# Exploring a minibinder's interface with UPF0225 protein J0A66_04665

The target is UPF0225 protein J0A66_04665, from Alteromonadaceae.

Target sequence: MQAICPCGSGHAYADCCEPLLSGQMPAATAESLMRSRYSAYVYGNYDYILATYSDEKARALTVGELREAGEDTQWLGLEVEESLEQGHRGEVRFCAYYRSGGQLYKLHEHSRFVLQDNQWRYVEGELLKDTGPVKWPRNDPCLCGSGLKFKLCCGR

Starting binder: MRERIYRVIREQLAPRARRYPPIVGMPLLHHIGRRIYLRLSGADELSEEEERALFDFVLSLYREVRAQ

Predicted complex (target, then binder):
């Protein structure tokens, strides 16, 4: 067993997102795709990010653009609040937390997914209104899922 | 809040906002916006109030450009 998966599932990376990022298997659900894409952002695996966009969206982006966009973000954690699938469509609502400029931020996104060629693909997302700076209680369990108090982990 | 600084930020960020999905675009644009703000204001760092205002501006701009 290795590291705990950054996607917030609580499972080891090797038993969670690694098989997806490595190409061993496709994501079984919209939620698992979303979690795997988050892990890919954490590890800078932008080929996976581009490969998992819907065909329409993929034509608009390059790996270089994705890499540039990701260079200054320290991802701290992911919390999936809800996921829903109907036929070939999926939706996931989640909070992704990052540090920038010494401050903690929450991206609260409602994202859409589509099943294309039996593979889930990301289409687009919208940031919800409460996206913004957050203050995490110092003595609460850390948002990264380590089990440590925030002040002893990401808030150090 | 300096209206001129935010005008420059809008000019620099709007073309980029169109190309990036939210989870990548917001952090990048936010970082660039902070860099511009500090450079033009001459400050060493932003106050908590300034950070919130900047983030809200960048978020609003991002949403505006992406809705087009």
């Amino acid at each position: 067993m290795q590291a705990i998966c950054p996607c917030g599932s609580g499972h080891a990376y090797a038993d969670c997102c690694e098989p997806l990022l490595s190409g061993q298997m496709p994501a079984a659900t919209a939620e698992s795709l979303m979690r795997s894409r988050y892990s890919a952002y954490v590890y800078g695996n932008y080929d996976y990010i581009l490969a998992t966009y819907s065909d329409e969206k993929a034509r608009a982006l390059t790996v270089g653009e994705l890499r540039e966009a990701g260079e200054d973000t320290q991802w701290l954690g992911l919390e999936v609040e809800e996921s829903l699938e109907q036929g070939h469509r999926g939706e996931v609502r989640f909070c992704a937390y990052y540090r920038s400029g010494g401050q903690l931020y929450k991206l609260h996104e409602h994202s859409r997914f589509v099943l294309q060629d039996n593979q889930w693909r990301y289409v687009e997302g919208e940031l919800l209104k409460d996206t913004g700076p957050v203050k995490w209680p110092r003595n609460d369990p850390c948002l990264c899922g380590s089990g440590l108090k925030f002040k002893l982990c990401c808030g150090r | 809040m300096r209206e001129r600084i935010y005008r420059v930020i809008r000019e620099q960020l709007a073309p980029r906002a169109r190309r990036y999905p939210p989870i990548v675009g917001m952090p990048l644009l936010h970082h660039i916006g902070r860099r511009i703000y500090l450079r033009l204001s001459g400050a060493d760092e932003l106050s908590e109030e300034e950070e919130r205002a900047l983030f809200d501006f960048v978020l609003s701009l991002y949403r505006e450009v992406r809705a087009q």

All structures and outcomes here come from computation, and none has been measured in an experiment.

## The middle helix and the binder's edge

What happens when binder Met26, in helix 2, changes to Tyr? The design ranks lower than the starting binder, which remains the template, the best design so far and the basis of the next trial. Methionine lies against target Leu107 and Leu127, whereas tyrosine keeps only Leu127. A rigid ring with a polar tip probably fits poorly beside these leucines.

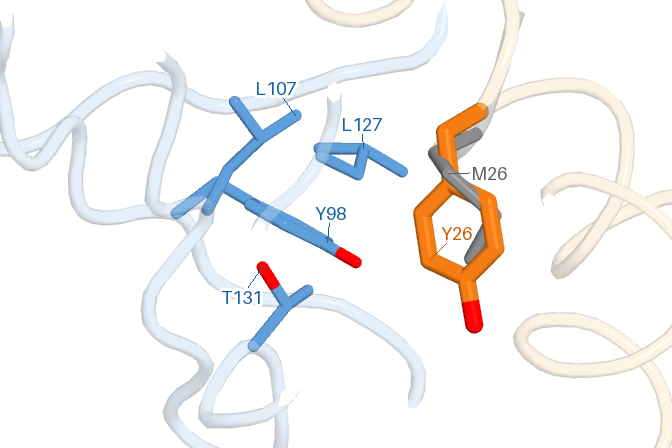
Met26 to Tyr, with the old side chain gray, the new one orange, and target Tyr98, Leu107, Leu127 and Thr131 blue. These views use one predicted model apiece and draw its polar contacts as dashes; the text follows the consensus of the predictions, so the two can differ.

How does Met26 to Ile compare? The modelled interface improves, and this design becomes the template. Isoleucine keeps target Leu107 and Leu127, while binder Ile23 gains contact with target Phe94 and a backbone hydrogen bond to target Glu109. Hydrogen bonds to target Tyr98 and Tyr105 are lost, but a compact, branched side chain may seat the helix better overall.

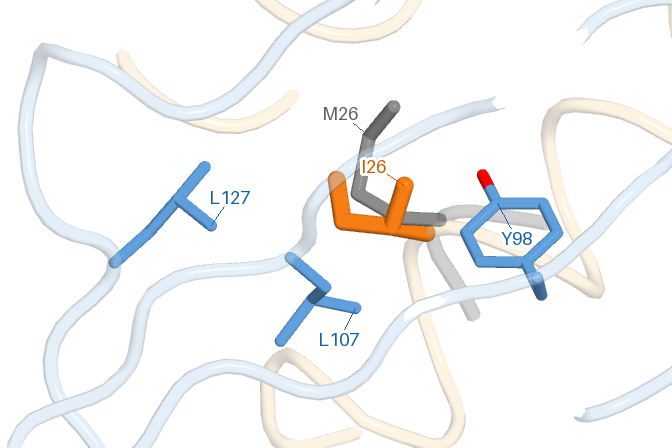
Met26 to Ile, beside target Tyr98, Leu107 and Leu127.

What follows from changing Glu48 to Ser, early in helix 3? The design ranks about level with the template, which keeps Glu48. The glutamate only grazes target Gln103, and serine finds no lasting partner, so there seems to be little to lose at this edge.

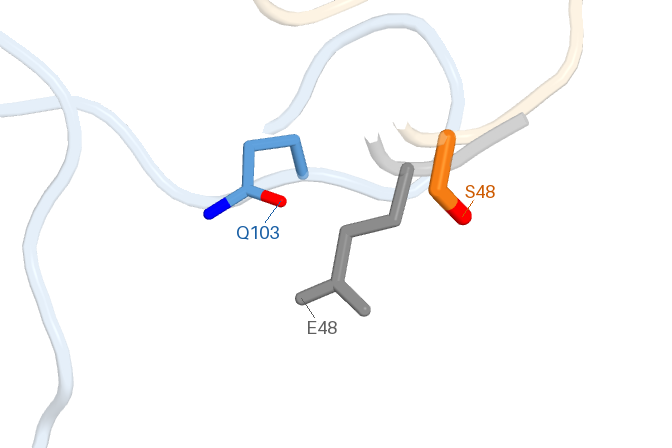
Glu48 to Ser, near target Gln103.

Back in helix 2, what does His31 to Tyr do? Predicted affinity decreases. Histidine rests against target Glu68 and Asp72 and hydrogen-bonds to the aspartate. Tyrosine touches both and also reaches target Ala69, but loses the hydrogen bond. The added surface apparently does not compensate for a well-placed polar interaction.

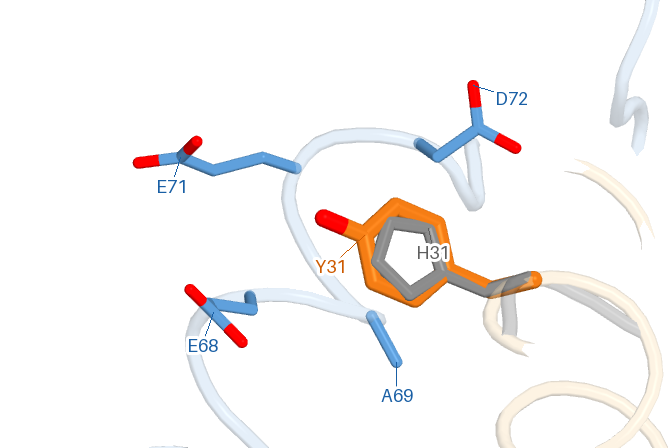
His31 to Tyr, with target Glu68, Ala69, Glu71 and Asp72.

## The first turn of helix 2

How does the binder respond to Pro22 to Asn? It scores far below the template. Proline sits against target Glu109, Gly125, Glu126 and Leu127, all on strands. Asparagine leaves that surface and hydrogen-bonds to target Tyr53, and the backbone of binder Ile23 loses its bond to target Glu109. This suggests that the start of the helix has shifted.

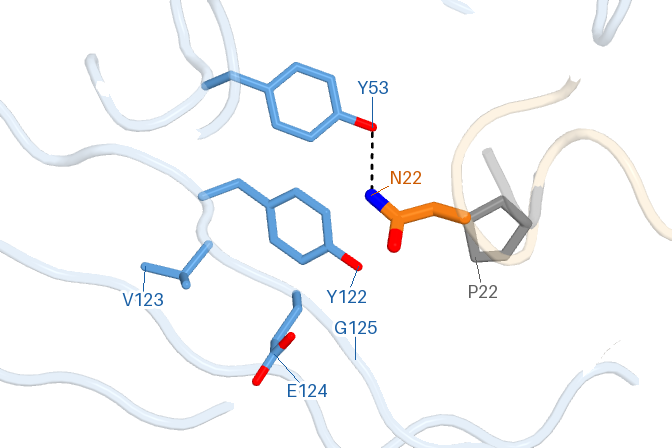
Pro22 to Asn, with the old binder laid onto the new pose, near target Tyr53, Tyr122, Glu124 and Gly125.

What about a nonpolar replacement, Pro22 to Val? This design ranks lower. Valine retains target Glu109 and Leu127 but no longer reaches target Gly125 or Glu126. Glycine leaves a strand's backbone exposed, and the proline ring may lie against that flat spot more closely than a forked side chain can.

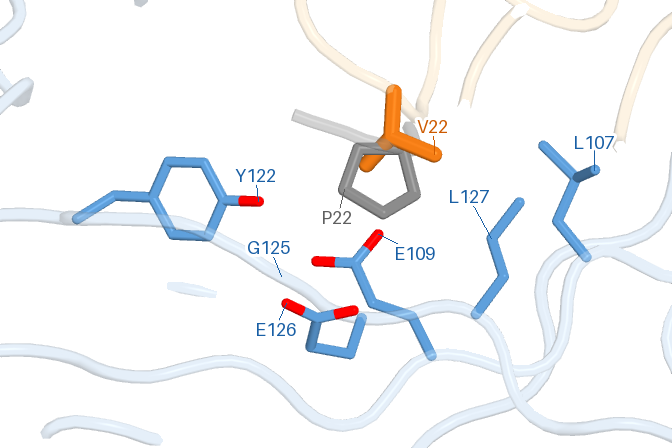
Pro22 to Val, facing target Glu109, Gly125, Glu126 and Leu127.

One position along, what is the effect of Ile23 to Lys? The modelled interface deteriorates sharply. Like isoleucine, lysine touches target Tyr41, Trp75 and Phe94, but a salt bridge to target Glu109 replaces the backbone hydrogen bond. Burying a charge among aromatic rings probably costs more than the salt bridge returns.

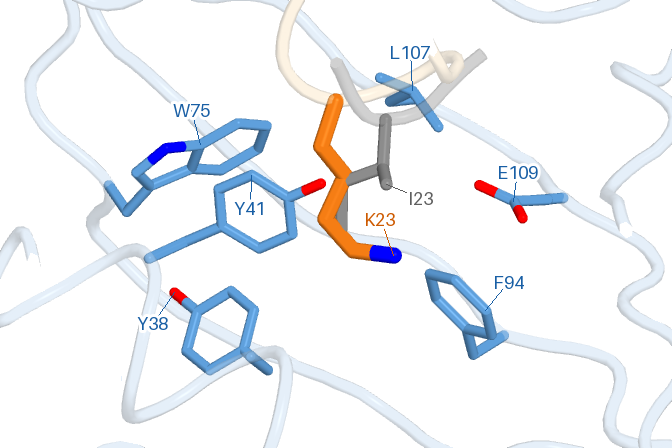
Ile23 to Lys, among target Tyr41, Trp75, Phe94 and Glu109.

Where does Pro22 to Ile place the design? It scores far below the template. Isoleucine covers target Gly125, Glu126 and Leu127 but misses target Glu109, and binder Ile23 loses touch with target Phe94. Hydrophobic character alone does not seem to replace proline's shape.

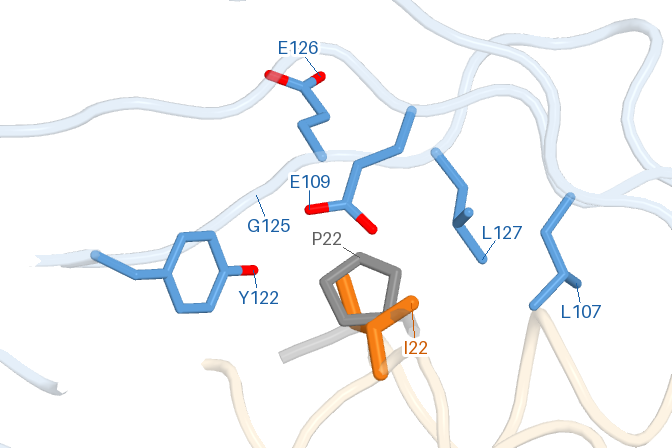
Pro22 to Ile, against target Glu109, Gly125, Glu126 and Leu127.

## Along the target's strands and adjoining loop

What comes of Phe55 to Pro, within helix 3? Predicted affinity is about unchanged, and the template keeps Phe55. Phenylalanine meets target Tyr105, Gly132 and Pro133, while proline meets target Ser100 and Tyr105. Proline usually strains the middle of a helix, and the contacts do not clearly explain why it is tolerated here.

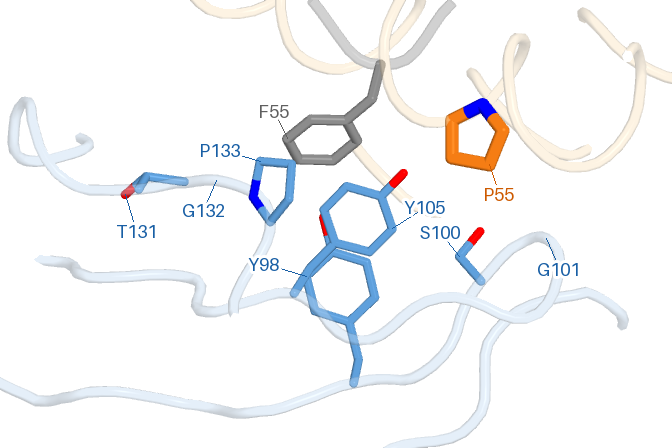
Phe55 to Pro, near target Ser100, Tyr105, Gly132 and Pro133.

How does Pro22 to Gln fare against the strands? Predicted affinity decreases greatly. Glutamine keeps contact with target Glu109 and Leu127 and hydrogen-bonds to the backbone of target Gly125. However, it loses target Glu126, and binder Pro21 parts from target Tyr122. A hydrogen bond from a flexible side chain appears to be a poor trade for the ring's fit.

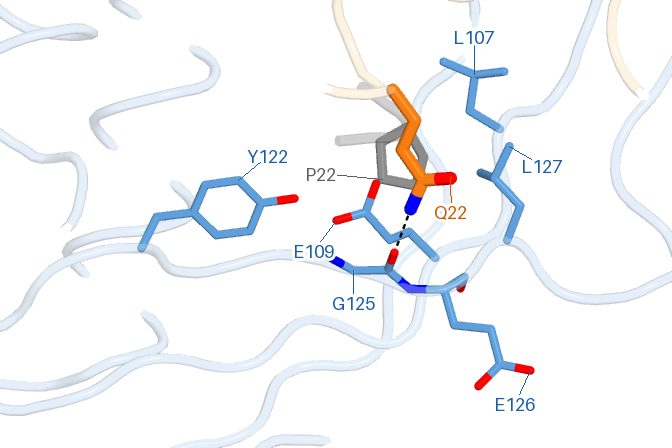
Pro22 to Gln, with target Glu109, Tyr122, Gly125 and Leu127.

And with a small side chain, Pro22 to Ala? The design ranks far lower. Of proline's partners, alanine retains only target Leu127. Since small, branched and polar replacements all fall short, the likely requirement is proline itself, which restrains the backbone and is well suited to the first turn of a helix.

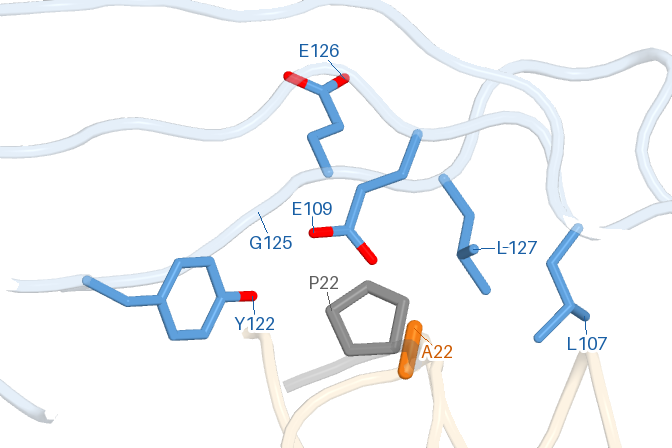
Pro22 to Ala, beside target Glu109, Gly125, Glu126 and Leu127.

Late in helix 3, what does Arg63 to Tyr bring? The modelled interface deteriorates markedly. Arginine lies along target Leu127 and hydrogen-bonds to the backbone of target Leu128 and Lys129. Tyrosine preserves only the Leu127 contact. The loop's backbone oxygens probably favor arginine's long reach and hydrogen-donating tip.

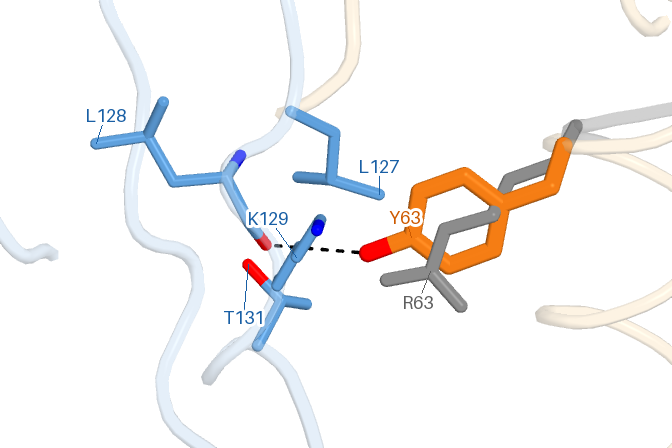
Arg63 to Tyr, alongside target Leu127, Leu128, Lys129 and Thr131.

## The flanks of the interface

What happens with Leu28 to Ile, where helix 2 faces a target helix? The design scores about even with the template, so Leu28 stays. Either side chain touches target Glu65 and Ala69, which suggests that the exact branching matters little here.

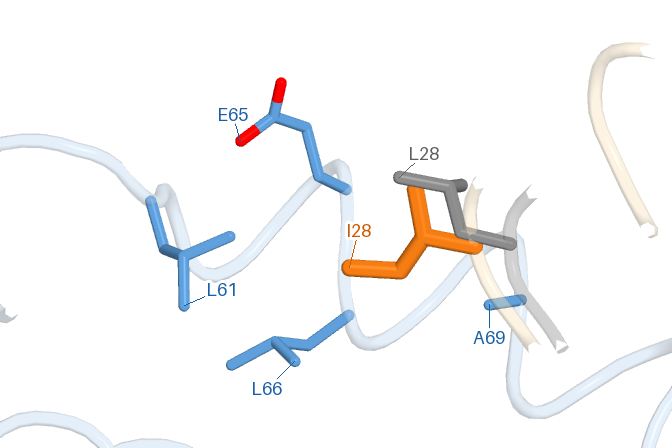
Leu28 to Ile, facing target Leu61, Glu65, Leu66 and Ala69.

How does the edge of helix 3 take Glu48 to Phe? The design ranks far lower. In place of a light touch on target Gln103, the ring meets target Pro133, Val134 and Lys135. Elsewhere, binder Tyr20 and Ile23 lose their hydrogen bonds to target Glu65 and Glu109, respectively. Because serine is tolerated here, the likelier problem is the added ring, which may draw the binder out of position.

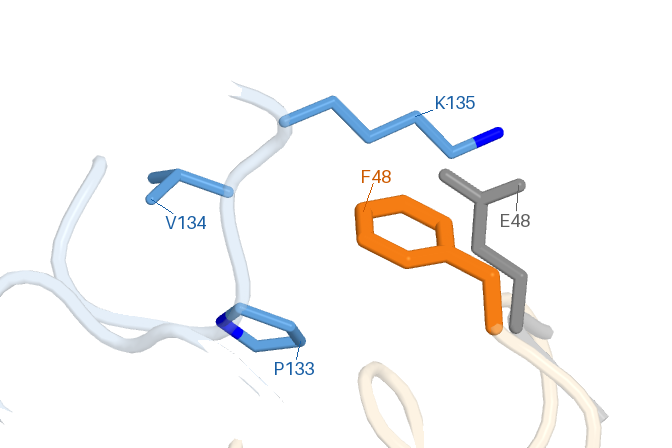
Glu48 to Phe, with the old binder laid onto the new pose, beside target Pro133, Val134 and Lys135.

Toward the other end of that helix, what does Tyr62 to Val do? Predicted affinity decreases steeply. Tyrosine leans on target Leu127, while valine makes no sustained contact with the target and is presumably too short. Binder Leu59 now touches that leucine, apparently without making up for the ring.

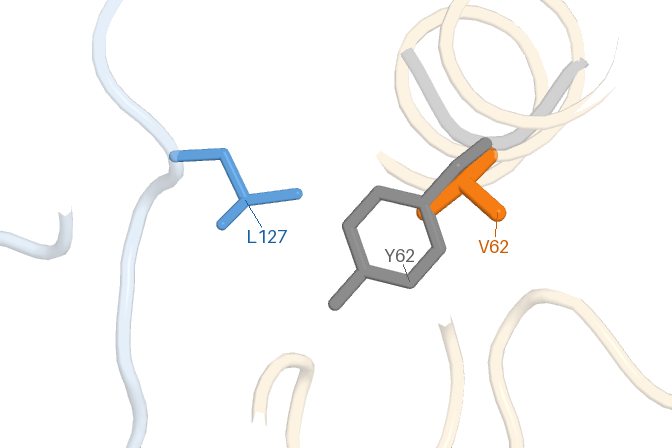
Tyr62 to Val, near target Leu127.

## The binder's first loop and the polar contacts

What results from Tyr20 to Asp, in the loop before helix 2? The design ranks higher and becomes the template, carrying Ile26 with it. Tyrosine touches target Leu61 and hydrogen-bonds to target Glu65, whereas aspartate hydrogen-bonds to target Tyr53. Binder Arg19 gains a backbone hydrogen bond to target Lys57, and binder Pro21 reaches target Glu124. The shorter residue may let the loop settle more favorably, even though Arg19 loses its salt bridge to target Glu65 and binder Ile23 and Val24 leave target Tyr41.

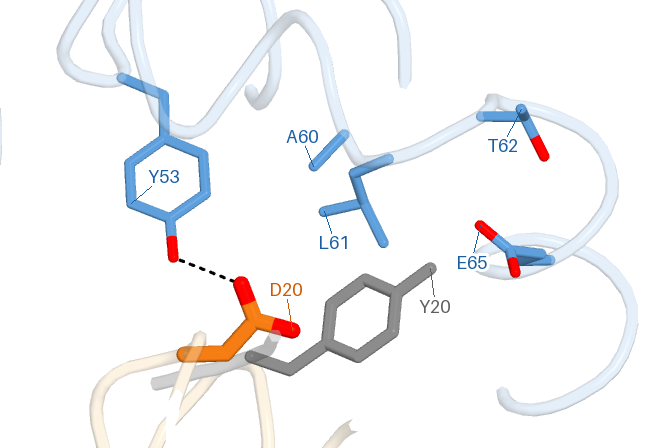
Tyr20 to Asp, among target Tyr53, Ala60, Leu61 and Glu65.

How does His30 to Gln, in helix 2, compare with this template? The modelled interface holds about steady, and His30 is retained. Both residues hydrogen-bond to target Tyr98, although glutamine rests against that tyrosine and histidine against target Tyr105. An amide seems able to fill histidine's polar role.

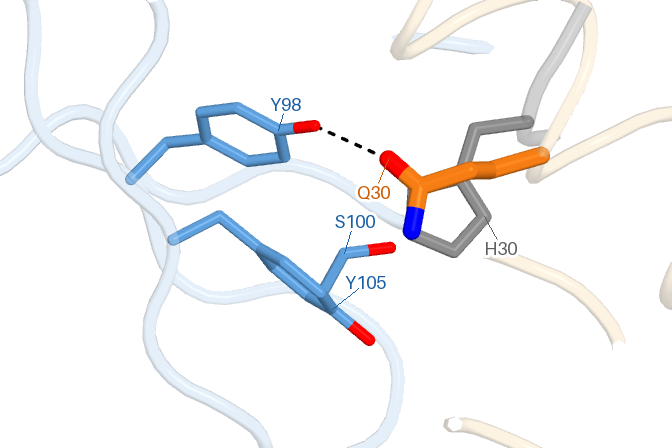
His30 to Gln, with target Tyr98, Ser100 and Tyr105.

In helix 1, what is the effect of Arg16 to Gln? The design scores below the template. Arginine forms a salt bridge with target Glu65, which neutral glutamine only brushes, and binder Asp20 loses its hydrogen bond to target Tyr53. A positive charge probably suits this acidic helix. The bridge alone is an incomplete explanation, since it also disappears with His30 to Gln at no clear cost.

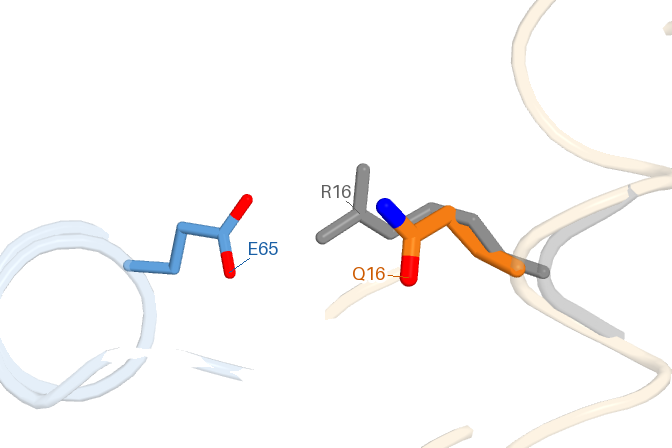
Arg16 to Gln, opposite target Glu65.

What happens when Arg34 changes to Glu, late in helix 2? Predicted affinity decreases sharply. Arginine forms a salt bridge with target Asp72 and a hydrogen bond with target Ser100. Glutamate keeps the serine bond but cannot pair with the aspartate, and repulsion between the acids may add to the loss.

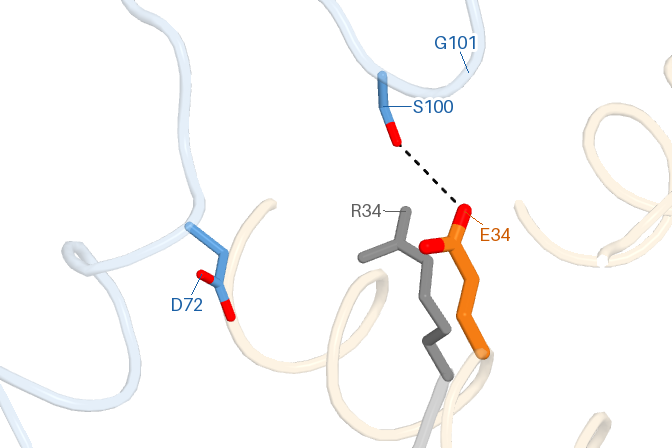
Arg34 to Glu, near target Asp72, Ser100 and Gly101.

## The interface as a whole

The best design combines Met26 to Ile with Tyr20 to Asp. It ranks far higher than the starting binder, and its interface is predicted with confidence.

Final binder: MRERIYRVIREQLAPRARRDPPIVGIPLLHHIGRRIYLRLSGADELSEEEERALFDFVLSLYREVRAQ

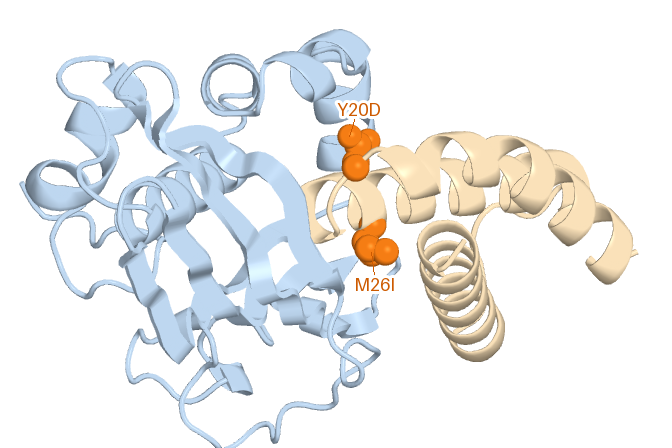
The final complex, with the target pale blue, the binder pale orange, and binder Asp20 and Ile26 as orange spheres.

The predictions favor a binder anchored by the start of helix 2. They call for proline at 22 against the target's strands, a nonpolar residue such as isoleucine at 23 beside target Trp75 and Phe94, and a compact isoleucine at 26 against target Leu107 and Leu127. In the preceding loop, a short aspartate at 20 that reaches target Tyr53 is preferred to tyrosine.

Around this core, they favor arginines at binder positions 16 and 34, facing target Glu65 and Asp72, and a hydrogen-bonding histidine at 31. Helix 3 does best with a large ring at 62 on target Leu127 and an arginine at 63 that reaches the adjoining loop's backbone. Binder positions 28 and 30 accept similar side chains, 48 accepts serine, and 55 tolerates proline.

The changes to avoid, by these predictions, are replacing Pro22, burying a charge at 23, placing tyrosine at 26, 31 or 63, shortening Tyr62, neutralizing Arg16, reversing the charge at 34, and adding a bulky ring at 48.